# Mutating a minibinder against a DUF2917 domain-containing protein

The target is a DUF2917 domain-containing protein from unclassified Caldilineaceae.

Target sequence: MGQEVAIDEKVRVAVRALPAGKIAPRSFVWQGSTHFVIALGRQWVEEVDGVGWRCFLVQTQGQNSFELRWEPVEDEWVLHRGWLVNLV

Starting binder: SEELLRAEVREFTRIFALATRLRDRLKREGASTAEINEAAYRRYNPIWRRKFGPNEEFFFNFPDPDEQ

This is the structural model for those sequences.
């Protein structure tokens, strides 16, 4: 398990459609690099200041995990935190 | 709770490593990307649900090497 790092940055996310009208993140751009989602784990909802966010635990290449949050009304994505391997 | 999420991240990392080895084996055996993702789901989703609850799901999106 990598080191937990707080991020809280708006990110651009490419999505893919899933059955039953669901979506999942395919990739996101962070710090000038594209991070591809290879495994999708836990999903849950967080309410922040009265706004509901759909949260996704994802695994990318390099054994890094991230928590992405999606606000479906404004179609906004936030990279909330990561569990990063091989930090300097 | 943060302890629960930390346990989920640890298990997520462990399962992903195992699923990657399964995917490599199945690729050598000629399985398609769709077959690999289905096999990983069938093998590991029950383990995930047993640990974290019946409403939890675990999906794999291993990419198609040929974009096919």
């Amino acid at each position: 398990m990598g080191q937990e790092v707080a991020i809280d940055e708006k990110v651009r996310v490419a999505v893919r459609a899933l059955p039953a009208g669901k979506i999942a993140p395919r990739s996101f751009v962070w710090q000038g690099s594209t991070h591809f989602v290879i495994a999708l784990g836990r999903q849950w909802v967080e309410e922040v200041d009265g706004v509901g966010w759909r949260c996704f635990l994802v695994q990318t290449q390099g054994q890094n995990s991230f928590e992405l949050r999606w606000e479906p009304v404004e179609d906004e994505w936030v990279l909330h935190r990561g569990w990063l391997v091989n930090l300097v | 709770s943060e302890e629960l999420l930390r346990a989920e991240v640890r298990e997520f990392t462990r399962i992903f490593a195992l699923a990657t080895r399964l995917r490599d084996r199945l690729k050598r055996e000629g399985a398609s990307t769709a077959e690999i993702n289905e096999a990983a789901y069938r093998r590991y989703n029950p383990i995930w649900r047993r640990k974290f609850g019946p409403n939890e799901e675990f999906f794999f999106n291993f990419p198609d090497p040929d974009e096919q």

Every structure and outcome here comes from computation, so the verdicts reflect predicted interfaces rather than measured affinities.

## Round 1: Arg6 to Leu and Arg10 to Thr

When you put Arg6 to Leu and Arg10 to Thr into the binder's first helix, predicted affinity holds. Arg6 rests against target Met1, whereas Leu6 finds no consistent partner. Position 10 only grazes Met1 either way, and binder Pro63 picks up target Ile38. Neither arginine looks essential, and the starting binder remains the current lead.

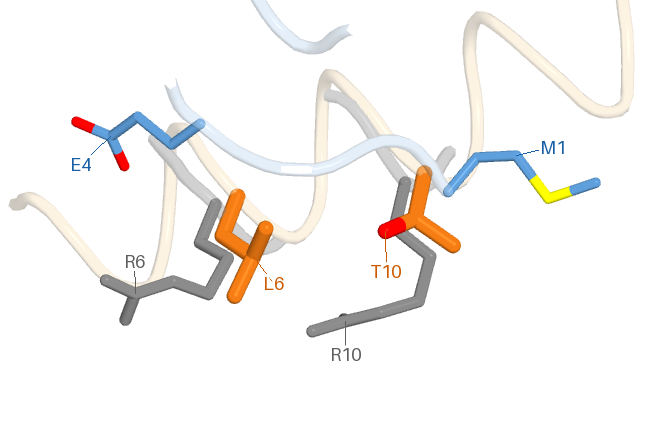
Arg6 to Leu and Arg10 to Thr near target Met1 and Glu4, with old side chains gray, new ones orange and target residues blue. Dashes in these pictures mark polar contacts in a single prediction; the discussion ignores those that don't recur across predictions.

## Round 2: Leu5 to Glu

Here Leu5 to Glu lowers predicted binding. From the first helix, Leu5 lies against target Trp44 and Trp83. The variant cannot be placed reliably, so I can only infer that a carboxylate is a poor substitute for leucine beside those aromatic rings. Leu5 stays.

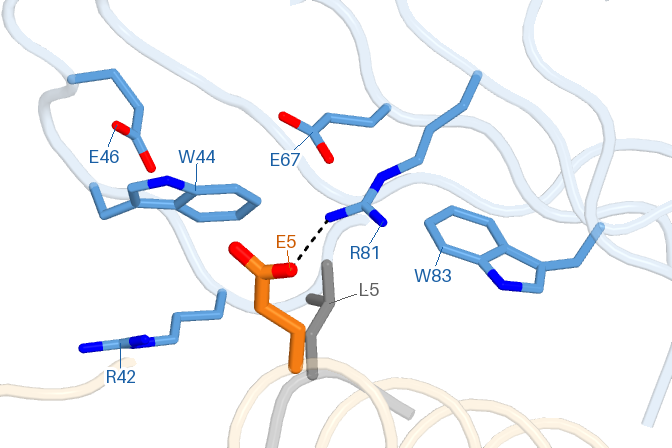
Leu5 to Glu, with target residues including Trp44, Glu67, Arg81 and Trp83.

## Round 3: Glu8 to Arg and Phe12 to Tyr

For the variant combining Glu8 to Arg and Phe12 to Tyr, binding is predicted to deteriorate. Glu8 forms a salt bridge with target Arg42, while Phe12, a helical turn along, covers target strand residues Ala39 to Gly41 and Leu57 to Gln59. There is no trustworthy model of the new complex. Charge repulsion, a buried hydroxyl or both could be responsible, and neither mutation is kept.

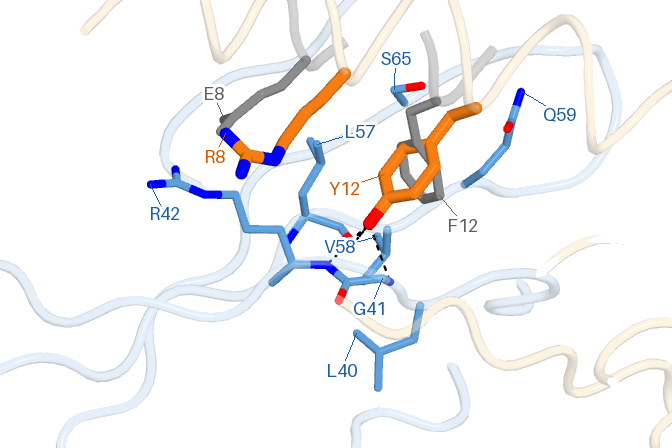
Glu8 to Arg and Phe12 to Tyr, with target Leu40 to Arg42 and Leu57 to Gln59.

## Round 4: Phe60 to Leu

The Phe60 to Leu variant keeps its predicted affinity. Both side chains reach from the binder's loop to target Ala39, suggesting that this small hydrophobic contact does not need a ring. The current lead is unchanged.

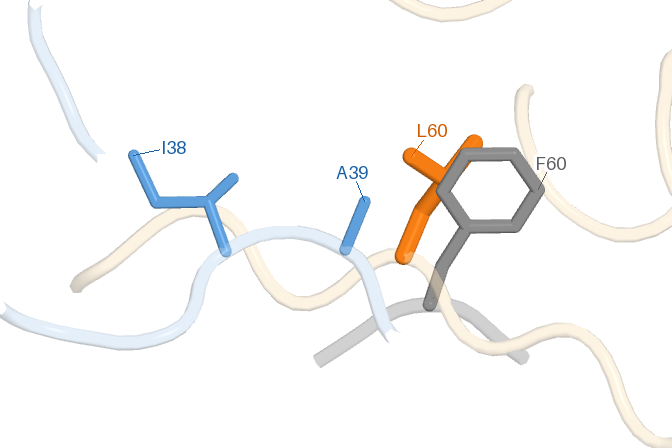
Phe60 to Leu beside target Ile38 and Ala39.

## Round 5: Val9 to Ser

The call for Val9 to Ser is that predicted binding is sharply down. Val9, on the first helix, nestles among target Met1, Leu57 and Trp83. The serine variant has no dependable placement, but a smaller, polar side chain would plausibly leave this greasy patch poorly covered. Val9 stays.

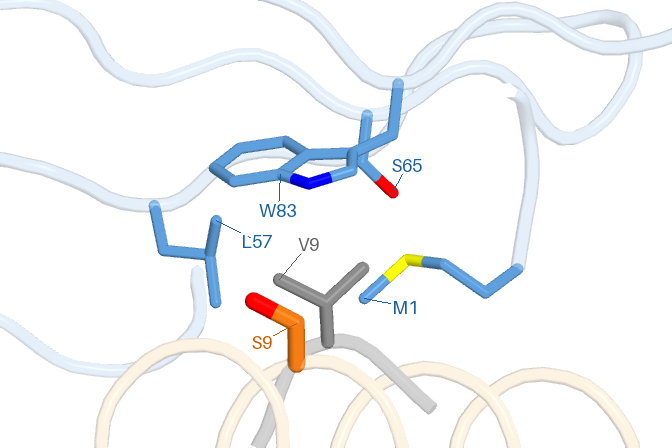
Val9 to Ser among target Met1, Leu57, Ser65 and Trp83.

## Round 6: Val9 to Met

In silico, the Val9 to Met variant's affinity declines relative to the current lead. Its binding geometry is uncertain, leaving no new contacts to inspect. Since methionine is also nonpolar, I suspect that the space between target Met1, Leu57 and Trp83 selects for valine's compact shape too. The mutation is dropped.

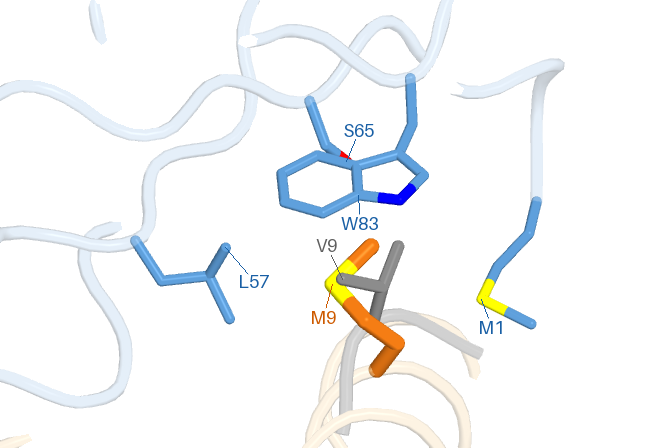
Val9 to Met among target Met1, Leu57, Ser65 and Trp83.

## Round 7: Glu56 to Gly

When you put Glu56 to Gly into the binder's loop, computed affinity holds. Glu56 leans on target Arg42, while glycine merely brushes target Gly41. Losing the whole side chain makes little difference, so its contact seems dispensable here. The current lead retains Glu56.

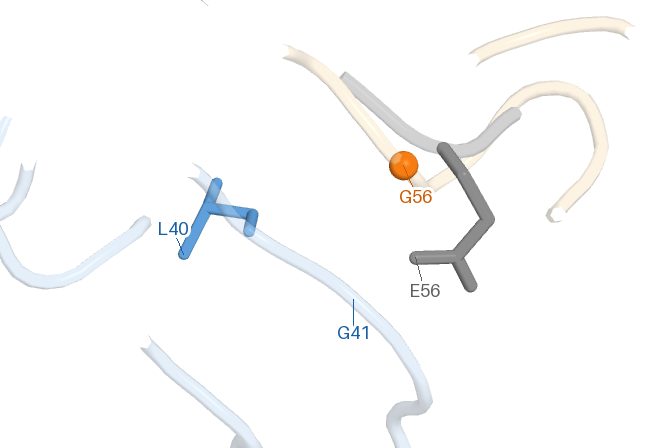
Glu56 to Gly near target Leu40 and Gly41, with the old binder superimposed on the new pose.

## Round 8: Glu8 to Met and Phe59 to Ile

Here Glu8 to Met and Phe59 to Ile together raise predicted binding. Met8 gives up the salt bridge to target Arg42 but still lies against that residue. In the loop, Ile59 preserves both the packing and the backbone hydrogen bonding that Phe59 has with target Leu40. Elsewhere, binder Glu67 gains a salt bridge to target Arg26.

Methionine may suit the aliphatic stem of Arg42, and a beta-branched isoleucine may favor an extended backbone, but their contributions cannot be separated. The double mutant becomes the current lead.

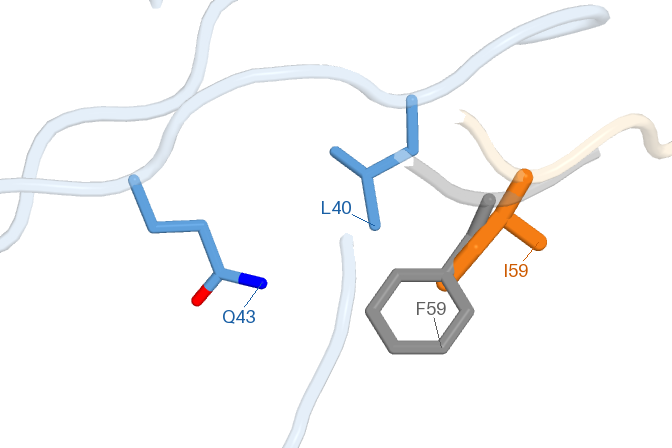
Phe59 to Ile beside target Leu40 and Gln43.

## Round 9: Phe16 to Val

The Phe16 to Val variant gains predicted affinity. From the first helix, valine reaches the same target residues as phenylalanine, Ile38 and Gln59, and binder Asn61 adds a backbone hydrogen bond to target Arg26. Perhaps less bulk lets the helix settle more comfortably, though the contacts do not establish that. Val16 is carried forward.

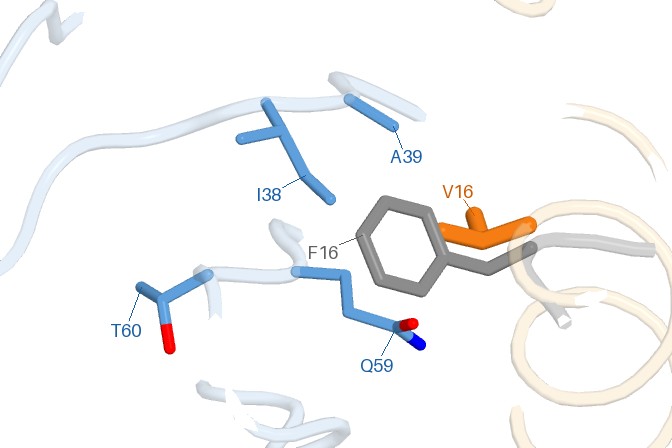
Phe16 to Val with target Ile38, Ala39, Gln59 and Thr60.

## Round 10: Val9 to Met

For Val9 to Met, now in the updated lead, modelled binding deteriorates badly. Methionine keeps target Leu57 and Trp83 but trades Met1 for Ser65. Binder Leu5 also loses target Trp44, and binder Arg6 loses target Met1. My reading is that the longer side chain displaces the start of the helix, which would also fit round 6. Val9 stays.

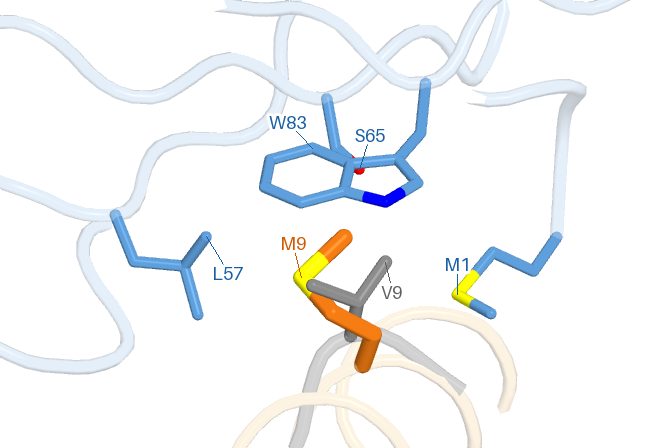
Val9 to Met with target Met1, Leu57, Ser65 and Trp83.

## Round 11: Thr13 to Glu

The call for Thr13 to Glu is that predicted binding is flat. Thr13, on the first helix, only skims target Met1, Gln59 and Ser65. Glutamate settles against Met1 and hydrogen bonds to the backbone of target Gly2, but the cost of desolvating its charge may cancel the benefit. The mutation is not kept.

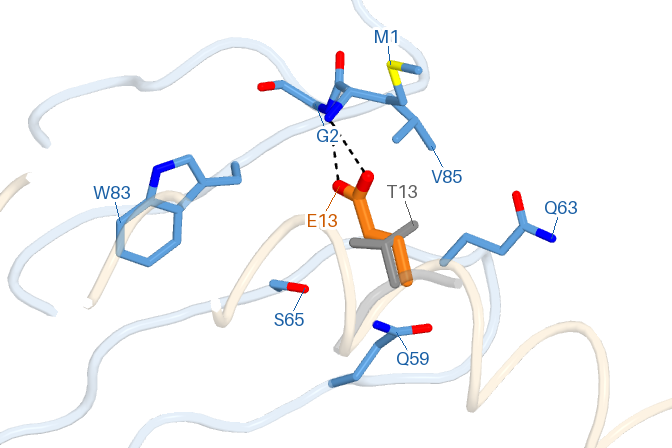
Thr13 to Glu, with target residues including Met1, Gly2, Gln59 and Ser65.

## Round 12: Phe12 to Tyr

In silico, the Phe12 to Tyr variant's affinity falls below that of the current lead. The ring retains most of its packing, and tyrosine adds hydrogen bonds to the target backbone at Ala39, Leu40, Gly41 and Leu57. That looks attractive, but strand backbone groups often have partners already, so burying a hydroxyl among them may cost more than it returns. Phe12 stays.

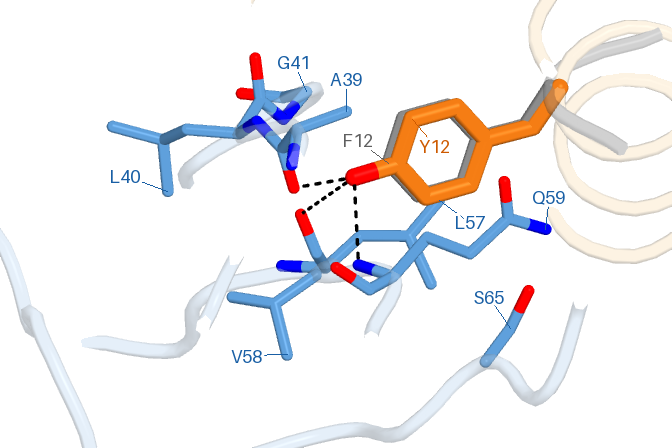
Phe12 to Tyr against target Ala39 to Gly41 and Leu57 to Gln59.

## Round 13: Arg6 to Trp and Val16 to Tyr

When you put Arg6 to Trp and Val16 to Tyr into the binder, predicted affinity falls. Trp6 extends beyond target Met1 to Glu4 and Trp83. Tyr16 keeps target Ile38 and Gln59, adds Gln61 and Gln63, and hydrogen bonds to the Gly62 backbone.

Between them, however, binder Val9 loses target Met1, and binder Phe12 loses its packing with target Ala39 and Leu40 while gaining a backbone hydrogen bond to Gln59. Bulk on the flanks may unseat the center, though neither mutation can be singled out. Both are dropped.

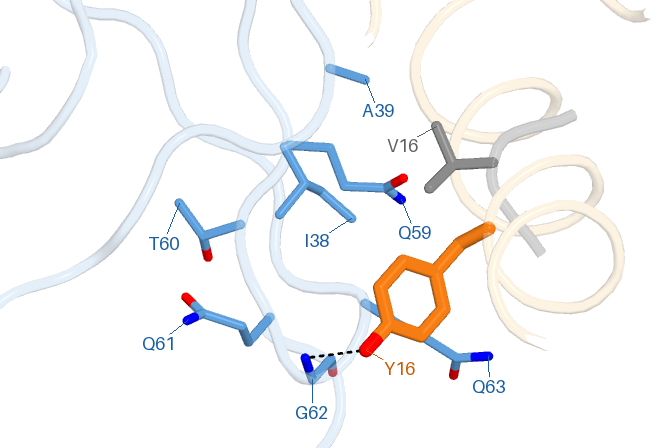
Val16 to Tyr with target Ile38, Ala39 and Gln59 to Gln63.

## Round 14: Met8 to Tyr and Ile59 to Lys

Here Met8 to Tyr and Ile59 to Lys keep computed binding steady. Tyr8 stays against target Arg42, hydrogen bonds to its backbone and reaches target Leu57. Lys59 retains the backbone pairing with target Leu40 but loses the packing.

Elsewhere, binder Thr13 gains target Met1, and binder Phe60 replaces Phe58 against target Ala39. Binder Leu5 and Asn61 lose target Trp44 and Arg26, respectively. The gains and losses may simply balance, and the current lead stands.

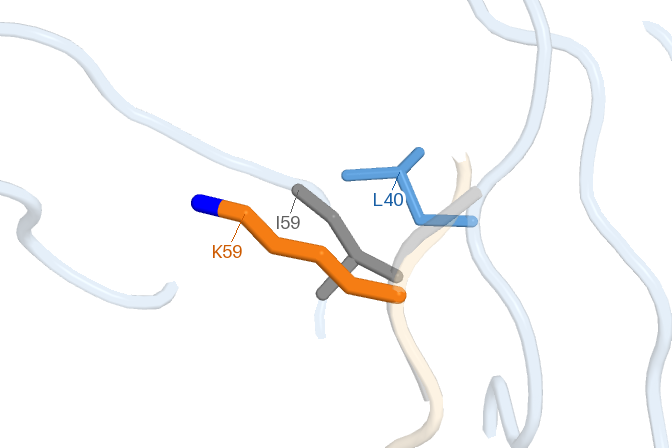
Ile59 to Lys beside target Leu40.

## Round 15: Phe58 to Ile

For the Phe58 to Ile variant, binding is predicted to improve greatly. In the current lead, loop residue Phe58 sits against target Ala39, whereas isoleucine makes only glancing contact with Ala39, Leu40 and Gly41. Binder Phe60 now takes up Ala39 and binder Thr13 meets target Met1, while binder Asn61 and Glu67 both release target Arg26.

The contacts do not readily explain so large a gain, although removing the ring may let the loop lie better along the target strand. This variant becomes the current lead.

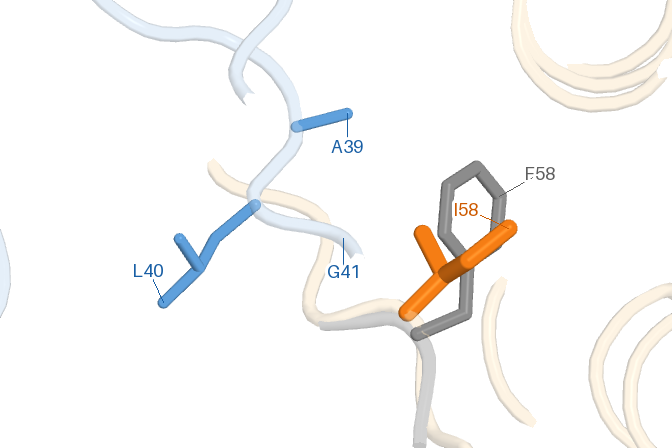
Phe58 to Ile beside target Ala39, Leu40 and Gly41.

## Round 16: Leu5 to Glu and Asn61 to Phe

The variant with Leu5 to Glu and Asn61 to Phe keeps its predicted affinity. Glu5 leaves target Trp44 and Trp83 and takes over binder Glu2's salt bridge to target Arg81. It also sits near the like charges of target Glu4 and Glu67, while Glu2 is no longer close to that Glu4. Phe61 preserves the backbone pairing with target Ile38 and swaps a hydrogen bond to target Arg16 for packing against Arg16, Leu18 and Ile38.

Given round 2, Phe61 may be offsetting a penalty from Glu5, but the background has changed too. Neither is kept.

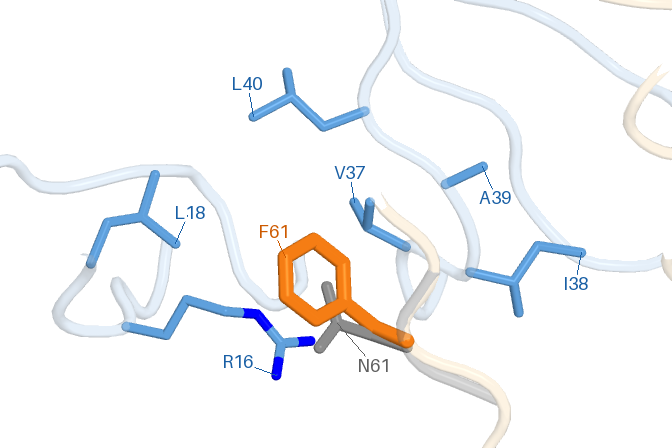
Asn61 to Phe with target Arg16, Leu18 and Val37 to Leu40.

## Round 17: Ile59 to Leu

The call for Ile59 to Leu is that modelled binding is flat. Leucine maintains the packing and backbone pairing with target Leu40 and also reaches target Leu18. Beta branching therefore seems unnecessary at this loop position. The current lead keeps Ile59.

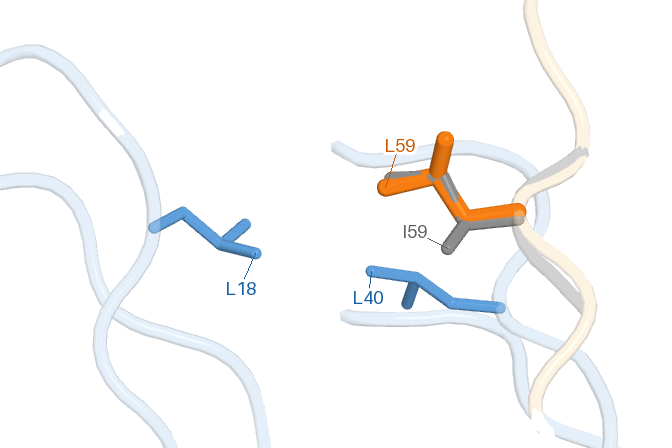
Ile59 to Leu with target Leu18 and Leu40.

## Round 18: Arg10 to Val

In silico, the Arg10 to Val variant's affinity is on par with the current lead. Either side chain lies against target Met1, and binder Glu67 regains its salt bridge to target Arg26. As in round 1, the charge at this helical position appears to matter little. The mutation is not adopted.

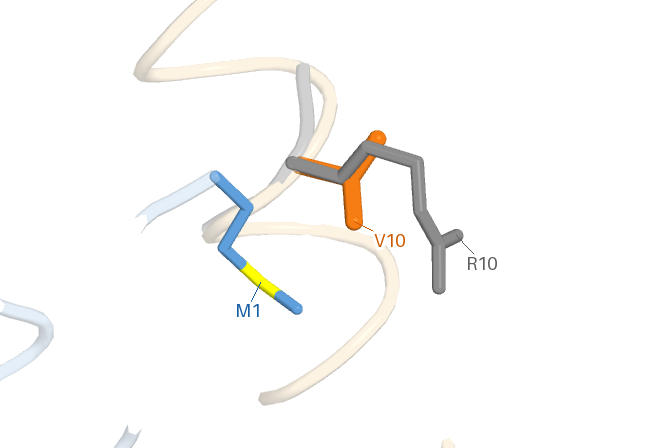
Arg10 to Val beside target Met1.

## What this target wants from a binder

The best design overall comes from round 15 and carries Glu8 to Met, Phe16 to Val, Phe58 to Ile and Phe59 to Ile. Its interface is modelled with confidence, and its predicted binding is far better than the starting binder's.

Final binder: SEELLRAMVREFTRIVALATRLRDRLKREGASTAEINEAAYRRYNPIWRRKFGPNEEIIFNFPDPDEQ

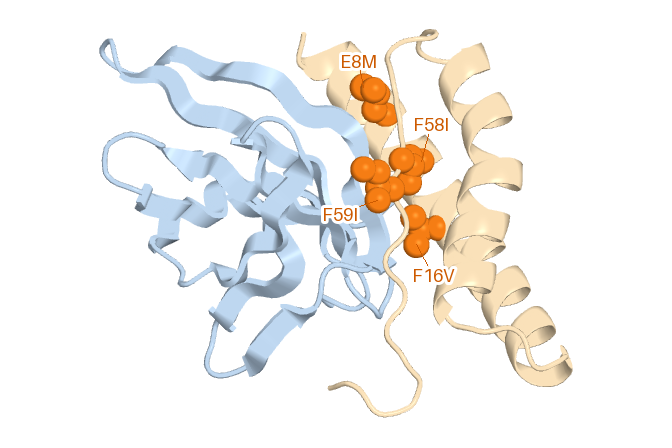
The whole final complex, with the target pale blue, the binder pale orange and side chains that differ from the start as orange spheres.

The predictions favor a closely fitted nonpolar helix face against the target's strands. On the binder, that means Leu5 against target Trp44 and Trp83, compact Val9 among target Met1, Leu57 and Trp83, and Phe12 across the strands bearing target Leu40 and Val58. Valine does better than phenylalanine at binder position 16, and position 8 can meet target Arg42 without a salt bridge.

In the binder's loop, the favored design pairs the backbones of positions 59 and 61 with target Leu40 and Ile38, an arrangement that survives several side-chain changes. Isoleucine is strongly preferred to phenylalanine at position 58, while either leucine or phenylalanine serves at 60 in the starting binder.

The predictions argue against serine or methionine at binder position 9, a hydroxyl on the ring at 12, glutamate alone at 5, and large aromatics at 6 and 16 together. Extra contacts often bring no computed benefit, so the better guide appears to be whether a side chain fits while leaving Val9 and Phe12 seated.